The target is D-aminoacyl-tRNA deacylase from Dehalococcoides mccartyi: MKAVVQRVSRASVRVSGETVGEIGPGLAVLLGVAEGDTEEDAEYLASKIINLRIFSDAEGKFNLSLKDLCREMLVVSQFTLIADTRKGRRPSFIEAAQPQEADGLYNVFIRLCREEGTQVATGQFGAMMMLEIYNDGPVTIILDSRDRLNPRL

The starting design is a 90-residue minibinder: GEEEEVIESPGSYHLVIQFNDPPDDGGWPPIRIRVRDPKTGESFDIDVRFLDGDIVVDVRKNGEPERFRFDVDDDNAFEVIFIIIIVLVS

Here is the predicted structure of the unmutated complex.
């Protein structure tokens, strides 16, 4: 499972001209669910993202997390984060999860963030979306839940 | 809080990202990104396309075109798109 995390002063997602999710200061998260991902992958990313120390304290140091500041999260599903790029092949979504499986784990990720006290706004799964981001920094972090497997017991 | 609603730092940018549905032929959907520095009015238009196993990134800085081409035989092909955005806004 992959995530692109952006620190924002505000962000919104529109579907067919209508705002379906909007946040103030916080994180915008683009989530890609891969084939073979489990709830453990969602748990890893949810915990990692909400605890990332990428917000400045009073001294200007990155010592504060989303959770420490009680700030908001906007989560959108983007399967284009997961693709097979093997040499000599046309790019494809062979490693991307099927839509129903991806939707399930996307909702698990959202639930886990909410259980940790995070206010979560969402896009519409499988829809054409217009994502508007006011990046604050800029700060962008790319995460892969497969990193938990090496070197795990 | 509301006091941080419109805080702009020297490094902050406005991004508009359009994600489209995947085409029925199993190709990769095009991505269009607009980046604007609100302080200088400098702008970048980034068109990301997937052509014959390559990622083709067209950047227009204040309307002036520049093209980047990347080989798609790398497992990090999608991360390259966001790395390009980071480099452009840094």
């Amino acid at each position: 499972m992959k995530a692109v995390v952006q620190r924002v002063s505000r962000a919104s997602v529109r579907v067919s001209g209508e705002t379906v999710g909007e946040i103030g200061p916080g994180l915008a998260v683009l989530l890609g669910v891969a084939e073979g991902d489990t709830e453990e992958d969602a748990e890893y990313l949810a915990s990692k993202i909400i605890n990332l120390r990428i917000f400045s304290d009073a001294e200007g140091k990155f010592n504060l997390s989303l959770k420490d500041l009680c700030r908001e999260m906007l989560v959108v599903s983007q399967f284009t984060l997961i693709a097979d790029t093997r040499k000599g092949r046309r790019p494809s979504f062979i490693e991307a999860a099927q839509p129903q499986e991806a939707d399930g784990l996307y909702n698990v990720f959202i639930r886990l963030c909410r259980e940790e006290g995070t206010q979560v706004a969402t896009g519409q799964f499988g829809a054409m979306m217009m994502l508007e981001i006011y990046n604050d920094g800029p700060v962008t972090i790319i995460l892969d839940s497969r990193d938990r497997l090496n070197p795990r017991l | 809080g509301e006091e941080e609603e419109v805080i702009e730092s020297p490094g902050s940018y406005h991004l508009v990202i359009q994600f489209n549905d995947p085409p029925d032929d199993g190709g990769w959907p095009p991505i269009r990104i607009r980046v604007r520095d609100p302080k200088t009015g400098e702008s970048f238009d980034i068109d990301v396309r997937f052509l014959d196993g390559d990622i083709v990134v067209d950047v227009r800085k204040n309307g002036e075109p520049e093209r980047f081409r990347f080989d798609v035989d790398d497992d990090n092909a999608f991360e390259v798109i966001f790395i390009i955005i980071i480099v452009l806004v840094s």

The site spans the target's strand from Met128 to Asn135, neighbouring strand residues such as Val4, Gln78 and Ile142, and the helical turn and loop from Phe79 to Arg90. All structures and outcomes here are computed predictions, and none has been checked by experiment.

The first trial makes Ile17Val in the binder's first strand. The starting design cannot be placed reliably on the target, so Ile17 has no assignable partner. Predicted binding is reduced. The placement remains uncertain, leaving no contacts to explain the cost of a smaller side chain.

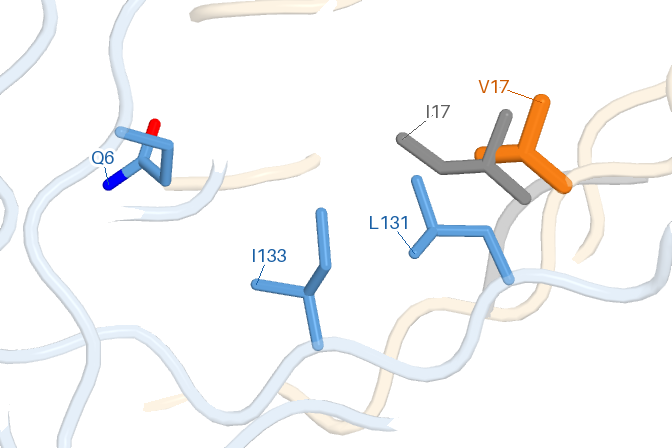
Ile17Val near target Gln6, Leu131 and Ile133, with the old side chain gray, the new one orange and target residues blue. Dashes in these pictures mark polar contacts in a single prediction; the text follows the consensus of the predictions, so the two can differ.

Ser12Trp puts a large aromatic group on a loop residue with no known contacts. Predicted binding is essentially unchanged, and the binder still has no settled position.

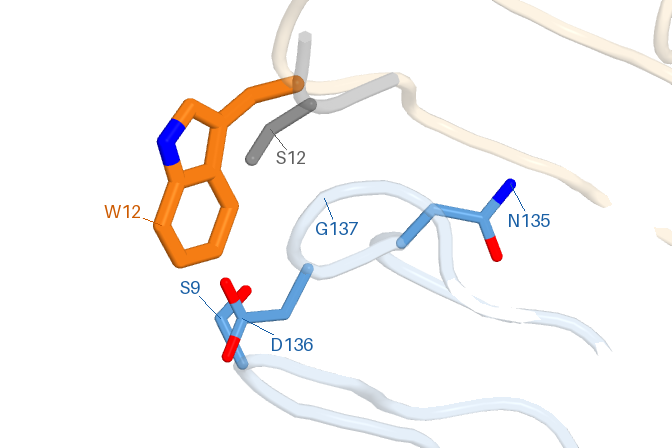
Ser12Trp with target Ser9, Asn135, Asp136 and Gly137.

Glu4Asn removes a charge from the first helix, where contacts are likewise undefined. The model finds little difference, and the docking stays unresolved.

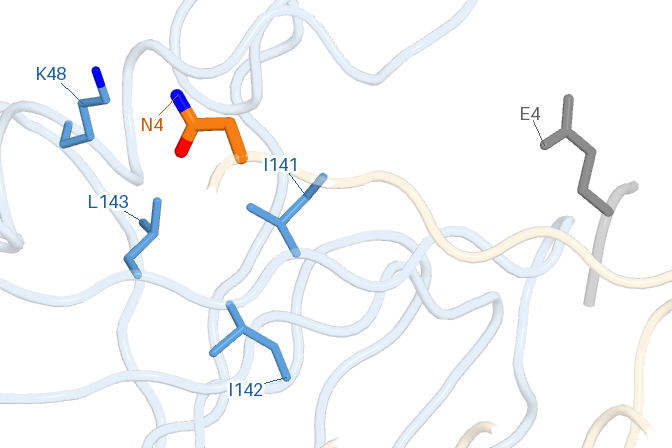
Glu4Asn with target Lys48, Ile141, Ile142 and Leu143, the old binder laid onto the new pose.

Gln18Glu adds a charge to the first strand, again at a residue without a definite partner. It is expected neither to help nor to hurt, and no dependable interface emerges.

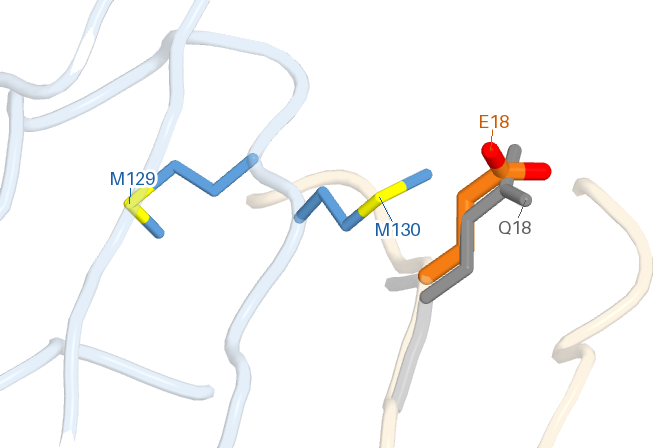
Gln18Glu beside target Met129 and Met130.

Glu79Ala trims a side chain in the second helix whose neighbours on the target are unknown. Predicted binding holds level, with the complex as uncertain as before.

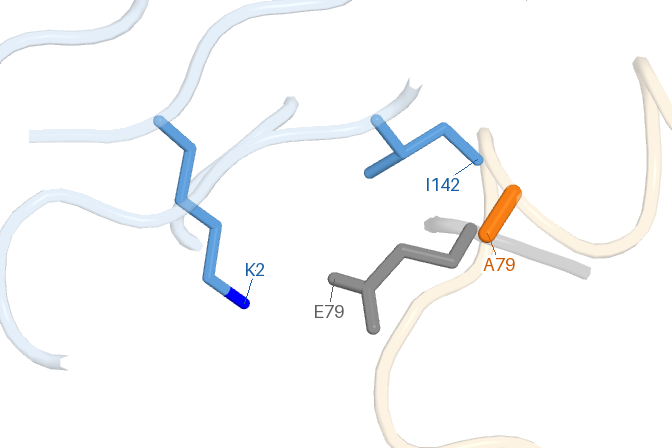
Glu79Ala with target Lys2 and Ile142.

Gly53Tyr replaces a loop glycine that has no established contacts. This design is less likely to bind, by the model. The loop may need glycine's flexibility, but without a credible complex that is conjecture.

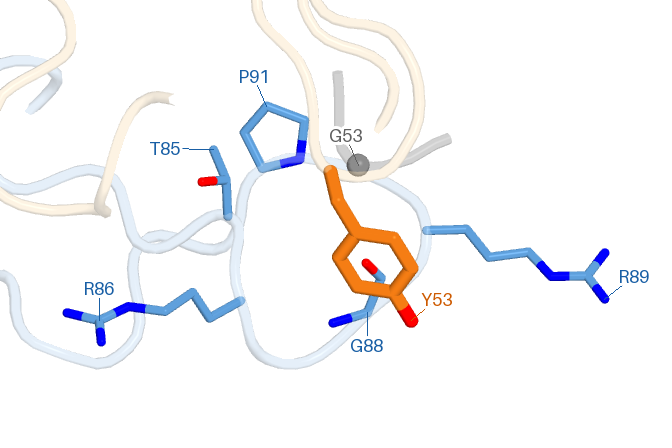
Gly53Tyr with target Thr85, Arg86, Gly88, Arg89 and Pro91.

Pro22Asn alters the loop after the first strand, where the proline also has no assignable partner. Predicted binding is improved, and this becomes the best design so far. The binder now takes a definite position, with a main-chain hydrogen bond between Asn22 and target Gly126. Proline restricts the backbone and lacks an amide hydrogen, so its removal may matter more than the side chain that replaces it.

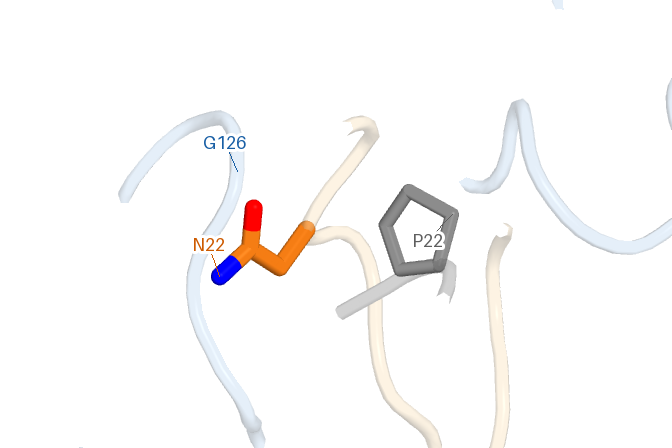
Pro22Asn and target Gly126, the old binder laid onto the new pose.

With Asn22 in place, Ile7Phe enlarges a first-helix residue that makes no persistent contact. The substitution is expected to hurt. Phe7 forms a backbone hydrogen bond with target Thr140, a gain that does not explain the outcome.

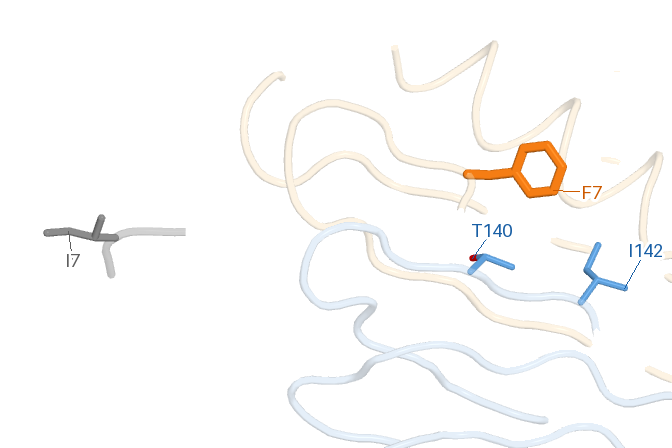
Ile7Phe with target Thr140 and Ile142, the old binder laid onto the new pose.

Asn22Met revisits the residue bonded to the backbone of target Gly126. Predicted binding stays about the same, so Asn22 is retained. Methionine gives up the bond and rests against target Pro99, Phe125 and Gly126, while binder Asp21 loses its packing on Gly126 and other contacts rearrange. The gains and losses may cancel, and asparagine itself appears dispensable.

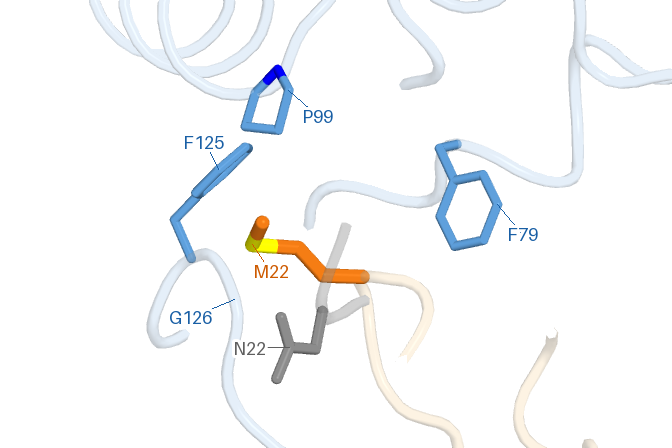
Asn22Met among target Phe79, Pro99, Phe125 and Gly126.

Asp21Tyr replaces a well-connected loop residue, which hydrogen-bonds to target Ser77 and to the backbone of Phe79, Gly126 and Ala127, and also touches Met129. Predicted binding falls. Tyrosine lies against target Phe79, Thr80 and Gly126 but keeps none of those bonds. A short carboxylate probably fits this polar niche in a way that a bulky ring cannot.

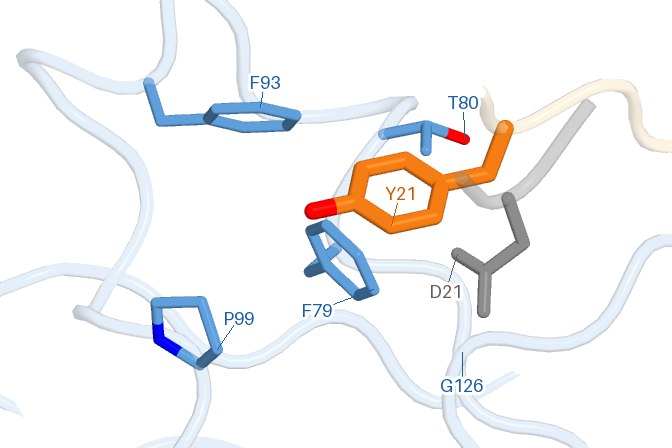
Asp21Tyr with target Phe79, Thr80, Phe93, Pro99 and Gly126, the old binder laid onto the new pose.

Asn20Val changes the end of the first strand, where asparagine leans on target Met128. The design is far less likely to bind, by the model, and can no longer be placed with confidence. One lost contact hardly accounts for this. Asparagine tolerates backbone angles that β-branched valine resists, so it may shape the turn into Asp21.

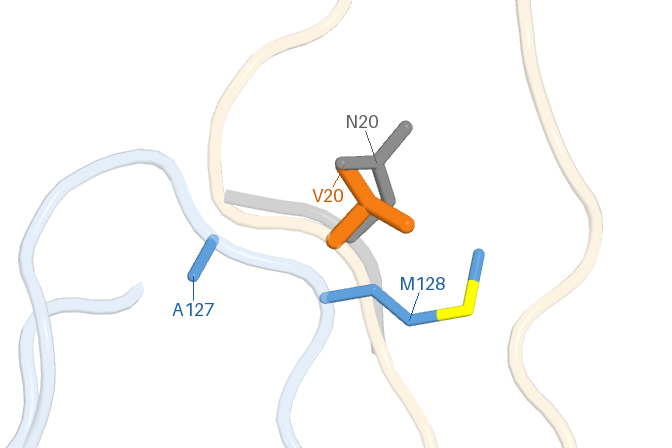
Asn20Val beside target Ala127 and Met128.

Asp75Val affects the loop before the second helix, where the backbone of Asp75 hydrogen-bonds to target Lys2. It is expected to help, and it joins Asn22 in the best design so far. Valine has no lasting contact of its own, but binder Trp28, Pro29 and Phe82 now meet target Pro91, Phe79 and Thr140, respectively, while binder Ile55 leaves target Thr85. The benefit seems indirect, perhaps a reseating of the loop and helix.

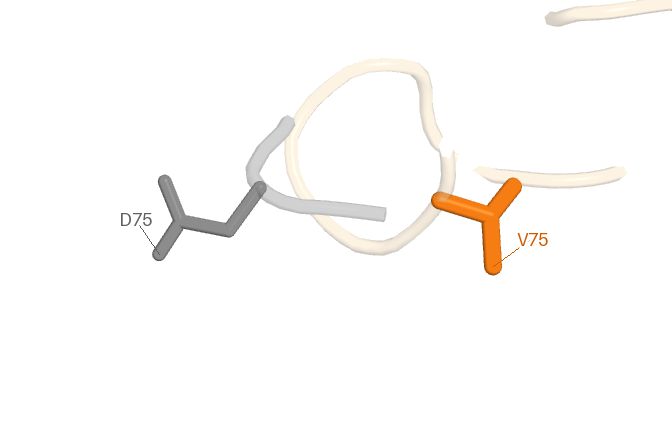
Asp75Val, the old binder laid onto the new pose, with no target residue close enough to draw.

Phe78Trp enlarges a second-helix ring that sits against target Val4, Leu30, Gln78 and Leu81. Predicted binding is greatly improved, and the substitution is carried forward. Tryptophan loses target Val4 but keeps the rest and adds a hydrogen bond to Thr80. The indole plausibly suits this largely hydrophobic patch because it combines a broad face with an NH donor. Binder Asp73 also gains bonds to the backbone of target Arg89 and Arg90, and binder Trp28 trades target Pro91 for Asp84, so the benefit may extend beyond the patch.

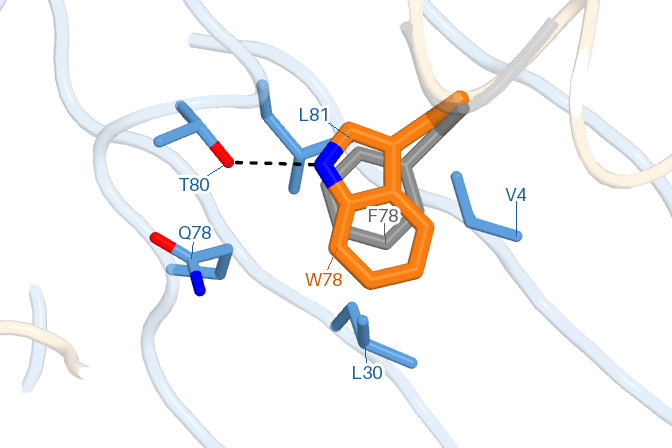
Phe78Trp with target Val4, Leu30, Gln78, Thr80 and Leu81.

On this background, Val72His changes a loop residue that only grazes target Gly88. Predicted binding is little changed, and valine stays. Histidine reaches target Thr85 while binder Trp28 loses target Phe79, possibly an even exchange.

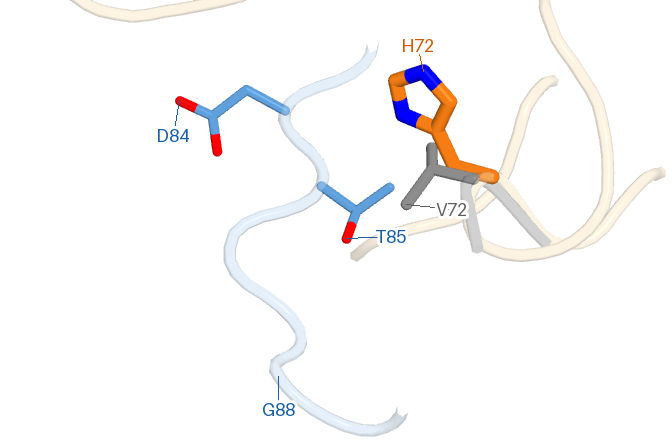
Val72His with target Asp84, Thr85 and Gly88.

Asn22His returns to position 22, which by now just brushes target Phe79 and Gly126. The model rates this design less likely to bind. Histidine makes the same faint contacts, but the binder shifts: Trp28 leaves target Asp84, and Asp73 loses its bonds to target Arg89 and Arg90. Since methionine was tolerated earlier, size alone is an unlikely cause, and the rigid ring may be harder to accommodate.

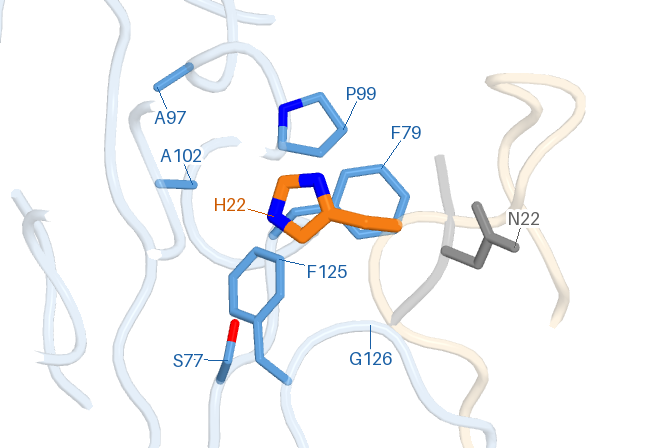
Asn22His with target Ser77, Phe79, Pro99, Phe125 and Gly126, among others.

Glu79Asp shortens a helix side chain that lies against target Ile142. Predicted binding is much the same, and glutamate is kept. Aspartate forms a salt bridge with target Lys2 instead, while binder Asp73 loses its bond to the backbone of target Arg90. The new charge pair evidently brings no net advantage.

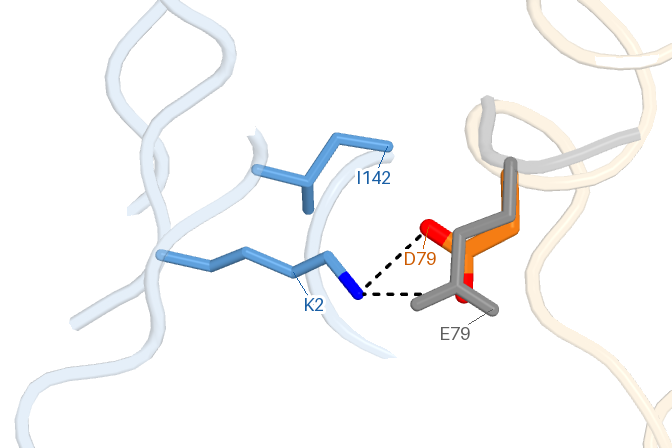
Glu79Asp with target Lys2 and Ile142.

His14Phe replaces a strand residue that hydrogen-bonds to target Glu132 and presses against both Glu132 and Tyr134. It is expected to hurt. Phenylalanine preserves the packing but has no donor for the carboxylate, which is the likely cost. Binder Trp28 and Asp73 also lose some contact with the target's loop.

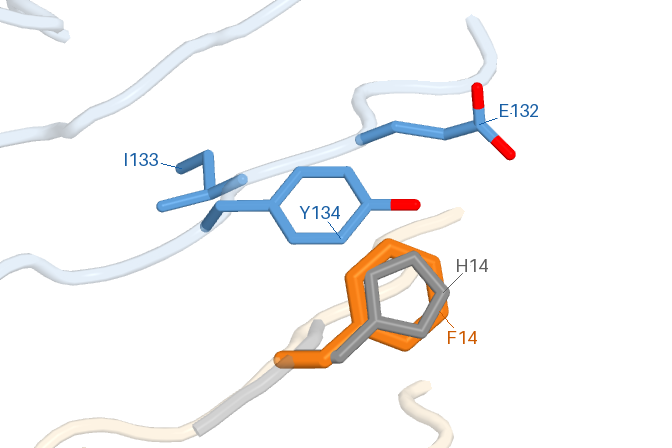
His14Phe against target Glu132, Ile133 and Tyr134.

Phe19Trp enlarges a strand residue that nestles among target Val76, Gln78, Met129 and Leu131 and pairs its backbone with Met129. Predicted binding is reduced. Tryptophan keeps all of this and adds a hydrogen bond to the backbone of target Ser77, yet binder Val16, Trp28 and Asp73 each lose packing. Phenylalanine may already fill the space, so that the larger ring disturbs the fit elsewhere.

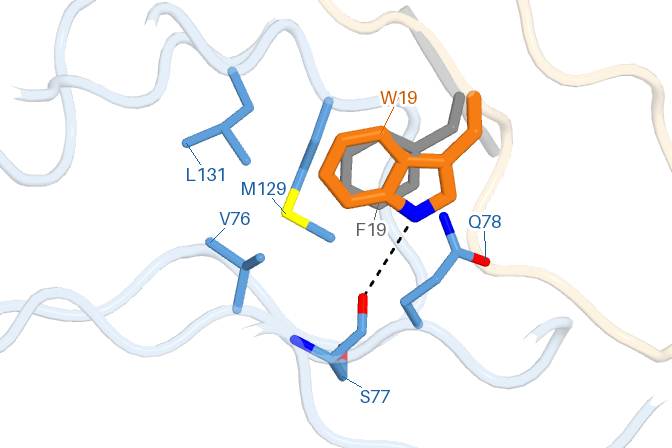
Phe19Trp with target Val76, Ser77, Gln78, Met129 and Leu131.

The best design overall is Pro22Asn/Asp75Val/Phe78Trp, which has a confidently modelled interface and far better predicted binding than the start: GEEEEVIESPGSYHLVIQFNDNPDDGGWPPIRIRVRDPKTGESFDIDVRFLDGDIVVDVRKNGEPERFRFDVDDVNAWEVIFIIIIVLVS

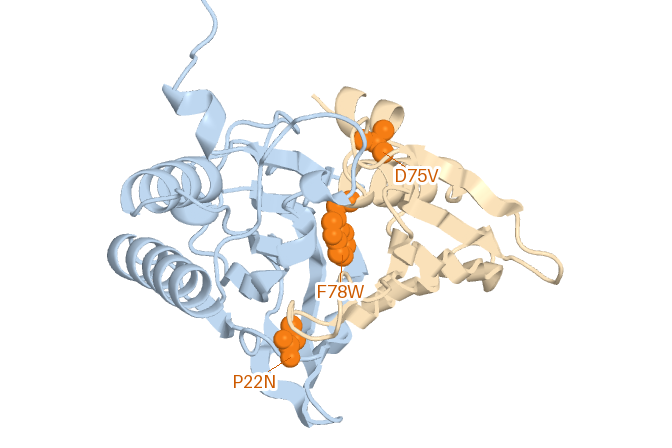
The final complex, with the target pale blue, the binder pale orange and the side chains that differ from the start as orange spheres.

Against this target, the predictions favor a binder strand that pairs with the exposed target strand, the backbones of binder Tyr13, Leu15, Ile17 and Phe19 meeting target Asn135, Ile133, Leu131 and Met129. Along this stretch they prefer a hydrogen-bonding ring at binder position 14 for target Glu132, phenylalanine over tryptophan at 19, asparagine over valine at 20, and a short acid at 21 for target Ser77 and the nearby backbone. Position 22 does better with asparagine or methionine than with proline, and with asparagine than with histidine.

The other anchor is tryptophan at binder position 78, an aromatic donor for target Leu30, Thr80 and Leu81, with valine preferred to aspartate at nearby 75. Around it, binder Phe82 covers target Val4, Gln6 and Thr140, binder Trp28 lies along the target's Phe79 to Asp84 segment, and binder Asp73 and Asp74 engage target Arg90, although these residues were never varied. The predictions argue against exchanging fitted hydrogen bonds for hydrophobic bulk, and against assuming that an added contact helps when it loosens the rest of the interface.